Q: What chemical problem does this site pose?

A: The target, a regulatory LuxR family protein from Dinghuibacter silviterrae, presents a greasy helical patch bordered by polar and positively charged side chains. A binder has to cover the patch while accommodating its rim. Every structure and outcome here is computed, and none is a measurement.

Q: These are the starting sequences.

Target: MPMPYDVDTPYVRYTIHEHAILEASYKEDVLFITKEMAREIVAKRLALQKGQSYRLLMHAENRIHMSPAARNYFTGPEGNKGIAAVAILYDNWTQNMVTRFILLIKKPDFPMETFRDSRKAKNWLLKQDLRGIAPIIRINPAITKYGLSEKDIEIMRCMAQGLNSKEIGEELDCSPRTVEFLKNELYGKLSAVNGCALIQRANDLDLIGKNAY

Binder, a 68-residue minibinder whose second helix faces the site: LPNPKFMSIEELKAAIIIHSIKNIKLGIMAYRVLKAGKDPERYEELIDELIDDMWYVSDLINELEKRQ

The two are predicted to dock like this:
Amino acid sequence: MPMPYDVDTPYVRYTIHEHAILEASYKEDVLFITKEMAREIVAKRLALQKGQSYRLLMHAENRIHMSPAARNYFTGPEGNKGIAAVAILYDNWTQNMVTRFILLIKKPDFPMETFRDSRKAKNWLLKQDLRGIAPIIRINPAITKYGLSEKDIEIMRCMAQGLNSKEIGEELDCSPRTVEFLKNELYGKLSAVNGCALIQRANDLDLIGKNAY
Amino acid sequence: LPNPKFMSIEELKAAIIIHSIKNIKLGIMAYRVLKAGKDPERYEELIDELIDDMWYVSDLINELEKRQ
């Protein structure tokens, strides 16, 4: 794939640069980020990373706010998965001050700095070791090939444990009717005629083992 | 909280002062809870509230600067 190239996700536009730099900007219609949106943002980022660790260049947006739960998700272990370092590119000094305060108080376990100059941010990112901070993440190619969501994977894991749609709904915080709908879509995605066939396909594709994404 | 885009210049200035004082009060409360060492959940709640109020002050300042 020639670089740089762009990838569009529901809430974030990414540009993939050489040297494992992932540049991110929130889409124009994103004004408030909930915890559930934060979970989806991270899941989509991990999928596009295809099991590789990246250096993140994040464009700070003063128009965007987030709940404390979303902020804590992004600074927690799940939110930092697959990222070796973060450079936050700001264009507003007051947002930079708030961001610096957050970094000092929350103390993330990986390199994170703020910058005004994109060139300085990229140069700093290039100095960060991909091996030392985040594990190498391998995205199962079947996830990309069949368009599998994180919820699709969780449904298959629950089915492999023997859970019915009501029990899956309790696990995923959705109605049994919603679970049935998602199951039917999943049958189509993996060309499975029933639940047993679906689980066999998932096992054959390594989607539901301990090392699956 | 009121949207800064709909506030007058005088309202913006007053809100900046009021919320800057709130920031200081929240910081003092969080510091005391941290030093006591007995309620980490309360500390995190106060820090989250402080951060939210700091964002609001940032929004107020940015709007005032835009008009000037």

What's the verdict on valine in place of the binder's Ile47 together with methionine in place of Ile51?

A: Unfavorable: weaker predicted binding. Ile47 rests on target Ile105, and Ile51 on target Arg71, Phe101 and Ile102. The variant has no reliable pose. A shorter or more flexible side chain may fit less snugly, but the two effects can't be separated. The starting design remains the baseline.

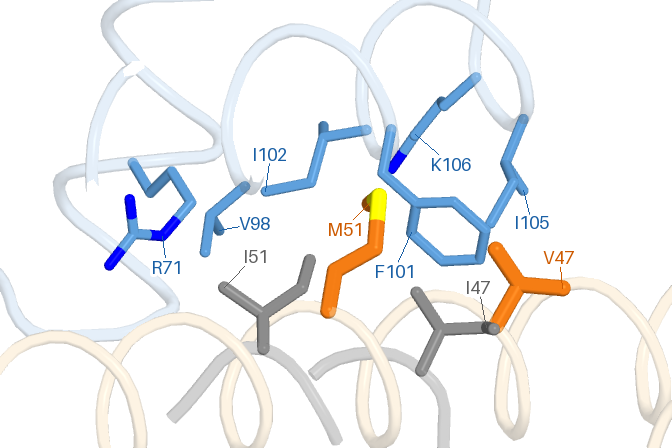
Valine at binder position 47 and methionine at 51 near target Arg71, Phe101, Ile102 and Ile105, with old side chains gray, new ones orange and target residues blue. Dashes in these pictures mark polar contacts in a single prediction; some don't hold up in repeat predictions, and the text doesn't count them.

Q: Does arginine in place of Trp55 hurt binding?

A: Yes, the prediction is far worse. Tryptophan lies against target Gln95, Val98 and Ile102, while the arginine variant can't be placed with confidence. A flexible, charged chain is probably a poor substitute for that broad ring.

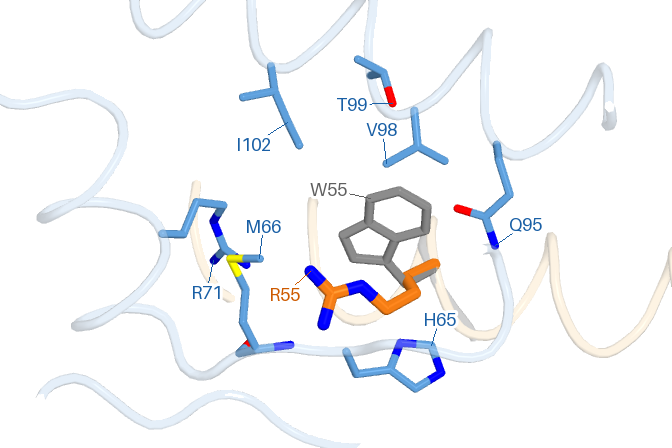
Arginine at 55, laid onto the earlier pose, near target Gln95, Val98 and Ile102.

Q: Should valine in place of Leu50 be avoided?

A: Not necessarily; it's predicted to be neutral. Valine still reaches target Phe101, so a smaller hydrophobe seems sufficient. Elsewhere, binder Ile61 picks up target Trp93 while binder Ile47 loses target Ile105. Neutral mutations aren't carried forward.

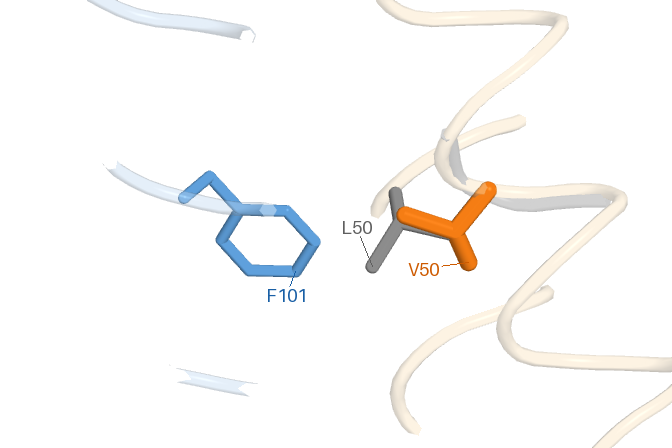
Valine at 50 beside target Phe101.

Q: Glutamine in place of Asp59, with aspartate in place of Asn62: keep or toss?

A: Either, as modelled binding is about the same. Position 59 trades a hydrogen bond with target His65 for one with the backbone of the target's own Asn62. Binder position 62 keeps its bond to target Asn92 and swaps target Thr94 for target Asn62. The exchanges appear to balance.

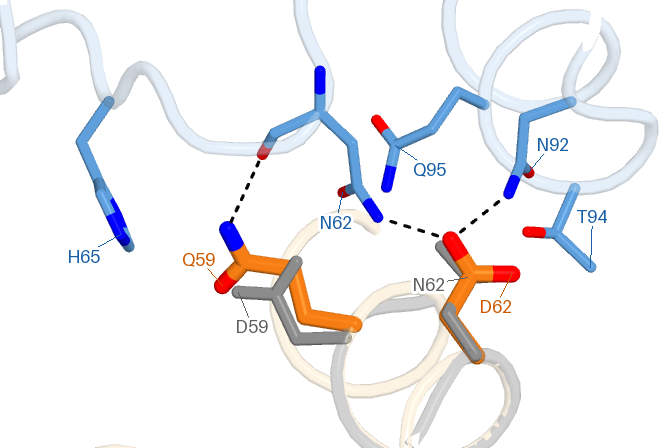
Glutamine at 59 and aspartate at 62 near target Asn62, His65, Asn92 and Thr94.

Q: How does arginine in place of Leu50 alter recognition of the target?

A: Predicted recognition worsens sharply, leaving no dependable pose. Leucine and valine both touch target Phe101, so the likely trouble is putting a charge against a nonpolar surface.

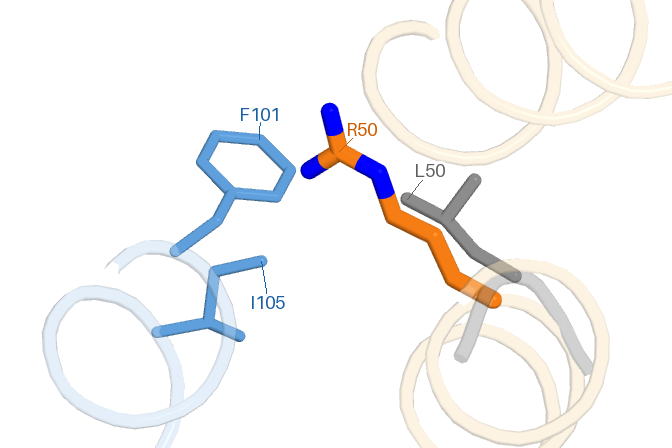
Arginine at 50 near target Phe101 and Ile105.

Q: What's the verdict on glutamate in place of Asp48?

A: Indifferent: no real predicted change. The longer acid keeps the contact with target Pro68 and the salt bridges to Arg71 and Lys106, but drops hydrogen bonds with target Arg71 and Asn72. New packing of binder Trp55 on target Arg63, and binder Ile61 on target Trp93, may compensate.

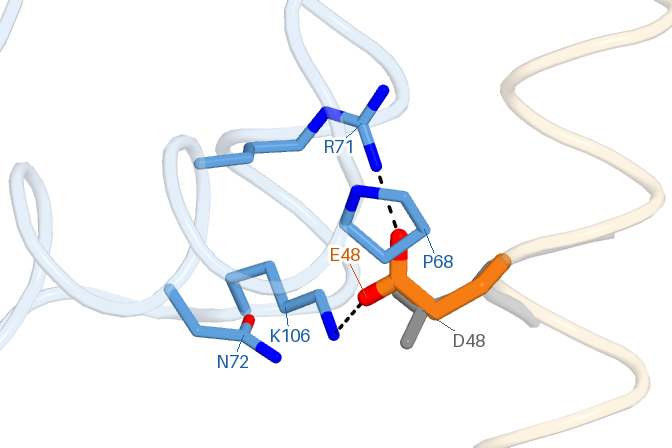
Glutamate at 48 among target Pro68, Arg71, Asn72 and Lys106.

Q: Does phenylalanine in place of Leu50, with asparagine in place of Asp52, hurt binding?

A: No, computed binding is essentially unchanged, though the pose differs. Phenylalanine touches target Val98 as well as Phe101. Position 52 gives up its salt bridge to target Arg71 and only grazes target His65. Extra packing might offset the lost charge pair.

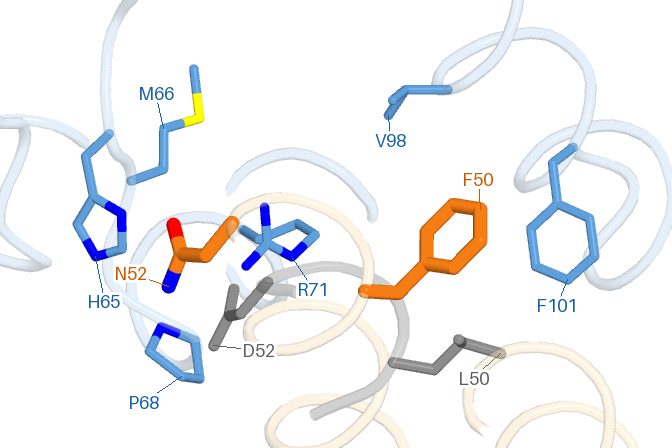
Phenylalanine at 50 and asparagine at 52 near target His65, Arg71, Val98 and Phe101.

Q: Should asparagine in place of Ser58 be avoided?

A: Not necessarily; the prediction is neutral. Like serine, it touches and hydrogen-bonds to target Thr94. It adds bonds to target Asn62 and the backbone of target Gln95, while the binder's Asn62 loses its bond to Thr94. A modest polar group seems to fit.

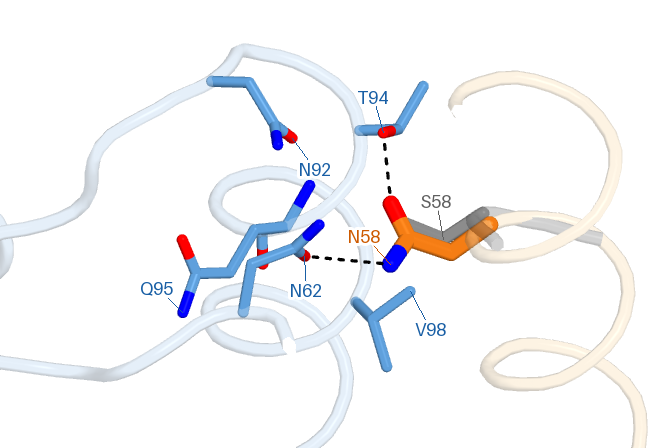
Asparagine at 58 near target Asn62, Thr94 and Gln95.

Q: Asparagine in place of Asp48, with phenylalanine in place of Asn62: keep or toss?

A: Keep; predicted binding improves, and this becomes the baseline. Position 48 loses its salt bridges and hydrogen bonds, retaining only target Pro68. Position 62 exchanges bonds with target Asn92 and Thr94 for packing against target Arg63. Binder Ser58 now hydrogen-bonds to that arginine, and binder Trp55 meets target His65. The new contacts may outweigh the losses, but neither mutation can be credited alone.

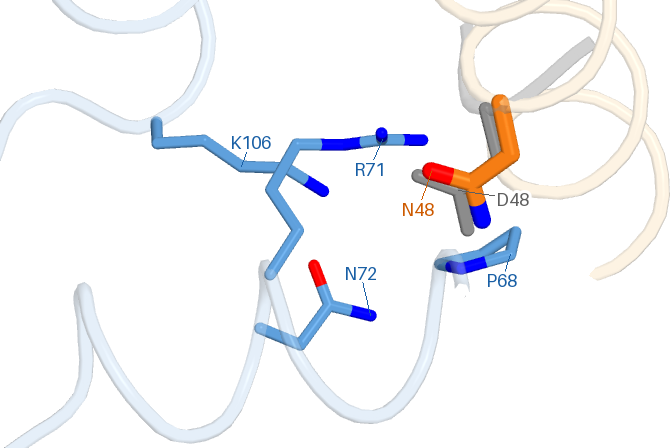
Asparagine at 48 near target Pro68, Arg71, Asn72 and Lys106.

Q: How does tyrosine in place of Ser58 alter recognition?

A: Modelled recognition is much poorer. Serine hydrogen-bonds to target Arg63 and Thr94, whereas the tyrosine variant finds no convincing pose. Since asparagine is tolerated earlier, the ring is probably too bulky for this space.

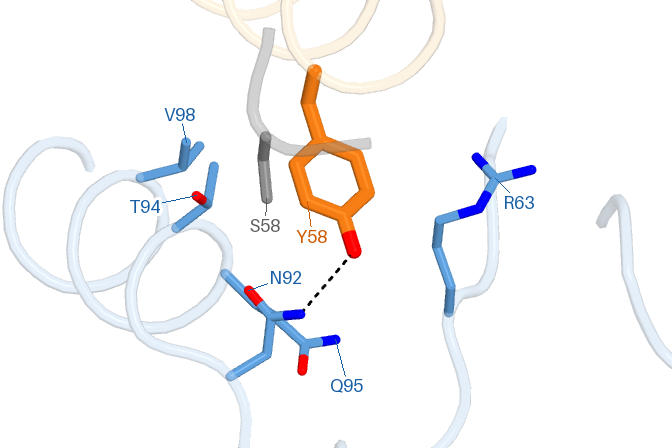
Tyrosine at 58 near target Arg63, Thr94 and Gln95.

Q: What's the verdict on aspartate in place of Asn23?

A: Favorable: stronger predicted binding, so it joins the baseline. This position is in the binder's first helix, and neither residue steadily touches the target. The contacts don't explain the gain.

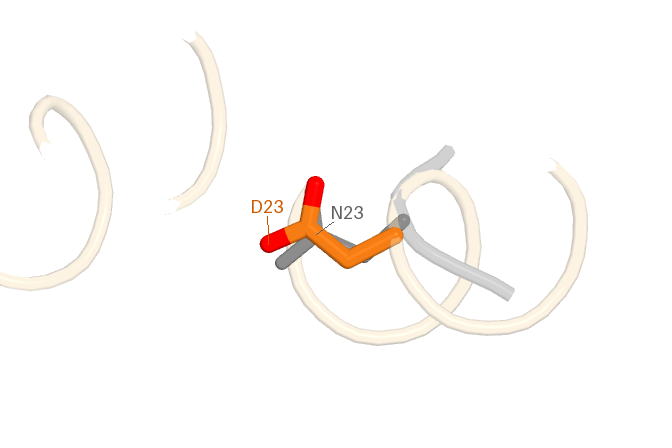
Aspartate at 23, with no target residue close enough to draw.

Q: Does glutamate in place of Asp52, with isoleucine in place of Glu65, hurt binding?

A: Yes, it's predicted to hurt badly. Asp52 pairs with target Arg71 and Glu65 hydrogen-bonds to target Trp93; the variant has no trustworthy pose. Isoleucine's side chain can't make that bond, and a longer acid may misalign the salt bridge. Either or both could be responsible.

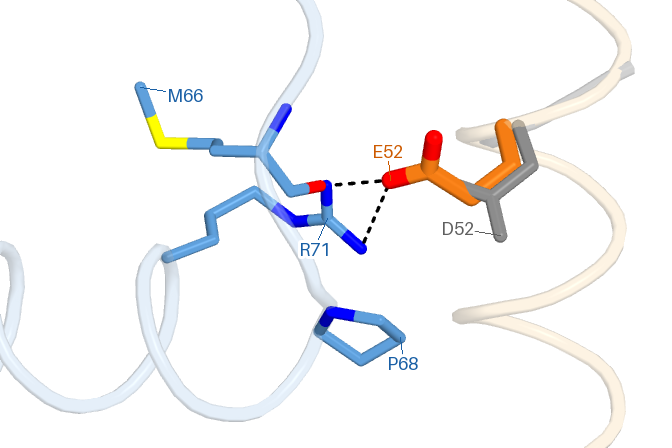
Glutamate at 52 near target Met66, Pro68 and Arg71.

Q: Should glutamine in place of Glu44 be avoided?

A: Yes, expected binding drops steeply. Glutamate forms a salt bridge with target Lys106 and a hydrogen bond with target Asn72. Glutamine is similar in shape, yet the pose becomes uncertain. That suggests the charge matters, perhaps especially now that position 48 is neutral.

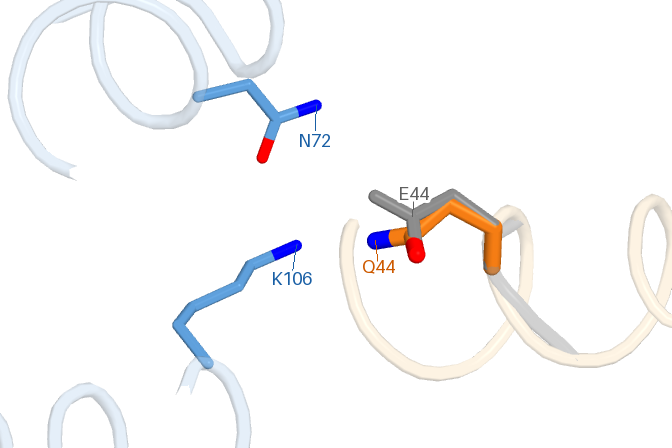
Glutamine at 44, laid onto the earlier pose, near target Asn72 and Lys106.

Q: Phenylalanine in place of Tyr31: keep or toss?

A: Either; predicted binding is unaffected. This first-helix position makes no lasting target contact with or without its hydroxyl, so the baseline keeps tyrosine.

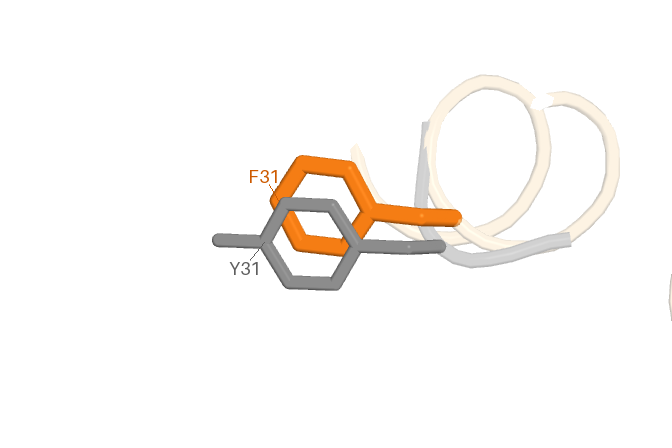
Phenylalanine at 31, with no target residue close enough to draw.

Q: How does glycine in place of Asp59 alter recognition?

A: Computed recognition hardly changes. A salt bridge to target Arg63 and a hydrogen bond to target His65 disappear, and glycine merely brushes target Asn62. Binder Ser58 also loses target Arg63. Binder Trp55 leaves target Ile102 but packs against target Asn62 and bonds to the backbone of that residue and target Ile64, which may make up the difference.

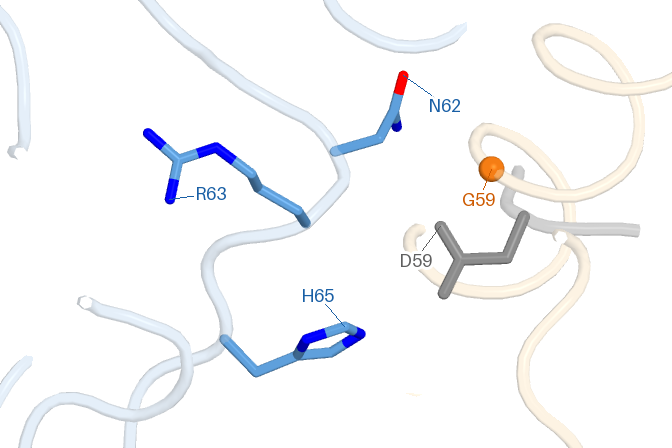
Glycine at 59 near target Asn62, Arg63 and His65.

Q: What's the verdict on isoleucine in place of Met54?

A: Unfavorable: much weaker predicted binding. Methionine lies across target Val98 and Phe101, and with isoleucine no clear pose emerges. Both are hydrophobic, so shape is the likely issue: isoleucine branches near the backbone and lacks methionine's flexible reach.

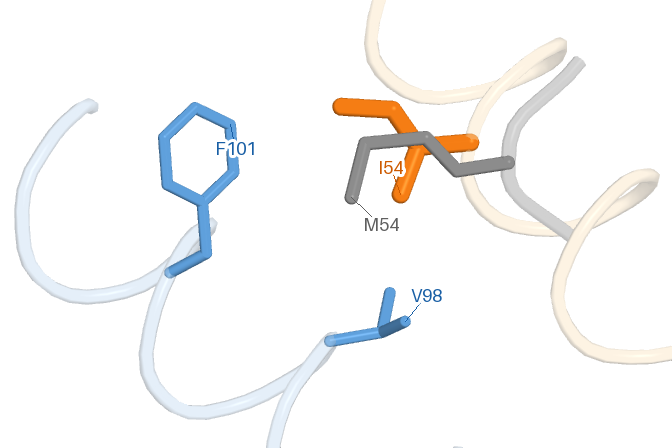
Isoleucine at 54 beside target Val98 and Phe101.

Q: Does isoleucine in place of Phe62 hurt binding?

A: No, it's predicted to help, and it's carried forward. Phenylalanine leans on target Arg63, while isoleucine settles against target Asn92 and Gln95. Binder Trp55 shifts from target His65 to Arg63, binder Ser58 loses its bonds to that arginine, and binder Glu65 gains one to target Asn92. The compact side chain may suit this edge better.

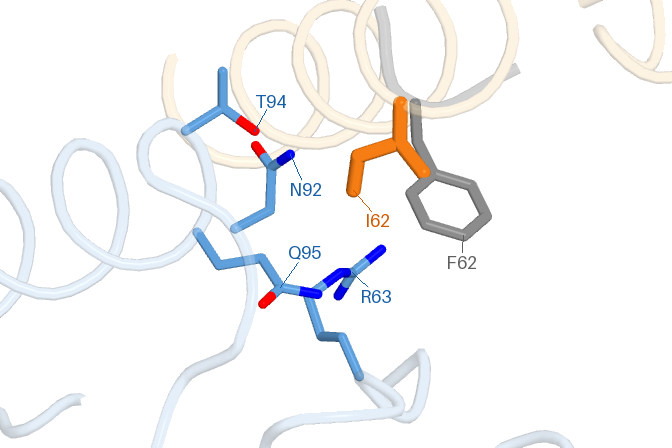
Isoleucine at 62 near target Arg63, Asn92, Thr94 and Gln95.

Q: Which design comes out best overall?

A: The one carrying Asp23, Asn48 and Ile62. Its predicted binding is far better than the starting design's, and its interface is modelled with confidence.

Final binder: LPNPKFMSIEELKAAIIIHSIKDIKLGIMAYRVLKAGKDPERYEELINELIDDMWYVSDLIIELEKRQ

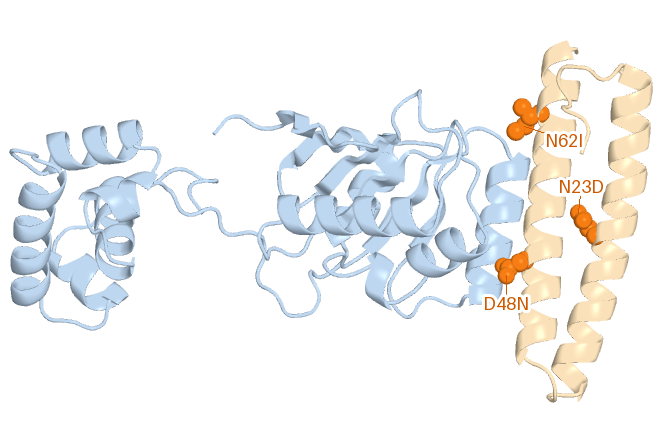
The final complex, with the target pale blue, the binder pale orange and side chains that differ from the start as orange spheres.

Q: What does this target want from a binder?

A: The predictions favor a hydrophobic center, with binder Leu50, Ile51, Met54 and Trp55 covering target Val98, Phe101 and Ile102. Position 50 accepts nonpolar side chains of different sizes, while 54 prefers methionine to isoleucine.

At the charged rim, they favor an acid at binder position 44 facing target Lys106. Binder Asp52 pairs with target Arg71, and binder 48 can be neutral, at least alongside a hydrophobe at 62. Toward the other end, they favor a small polar residue at binder 58 by target Thr94 and isoleucine at 62 against target Asn92 and Gln95, with binder Ile61 and Glu65 meeting target Trp93. Binder position 59 is permissive, and aspartate at 23 helps for unclear reasons.

They disfavor arginine at binder positions 50 or 55, a bulky ring at 58 and loss of the charge at 44. The pairings of Val47 with Met51 and Glu52 with Ile65 are also best avoided.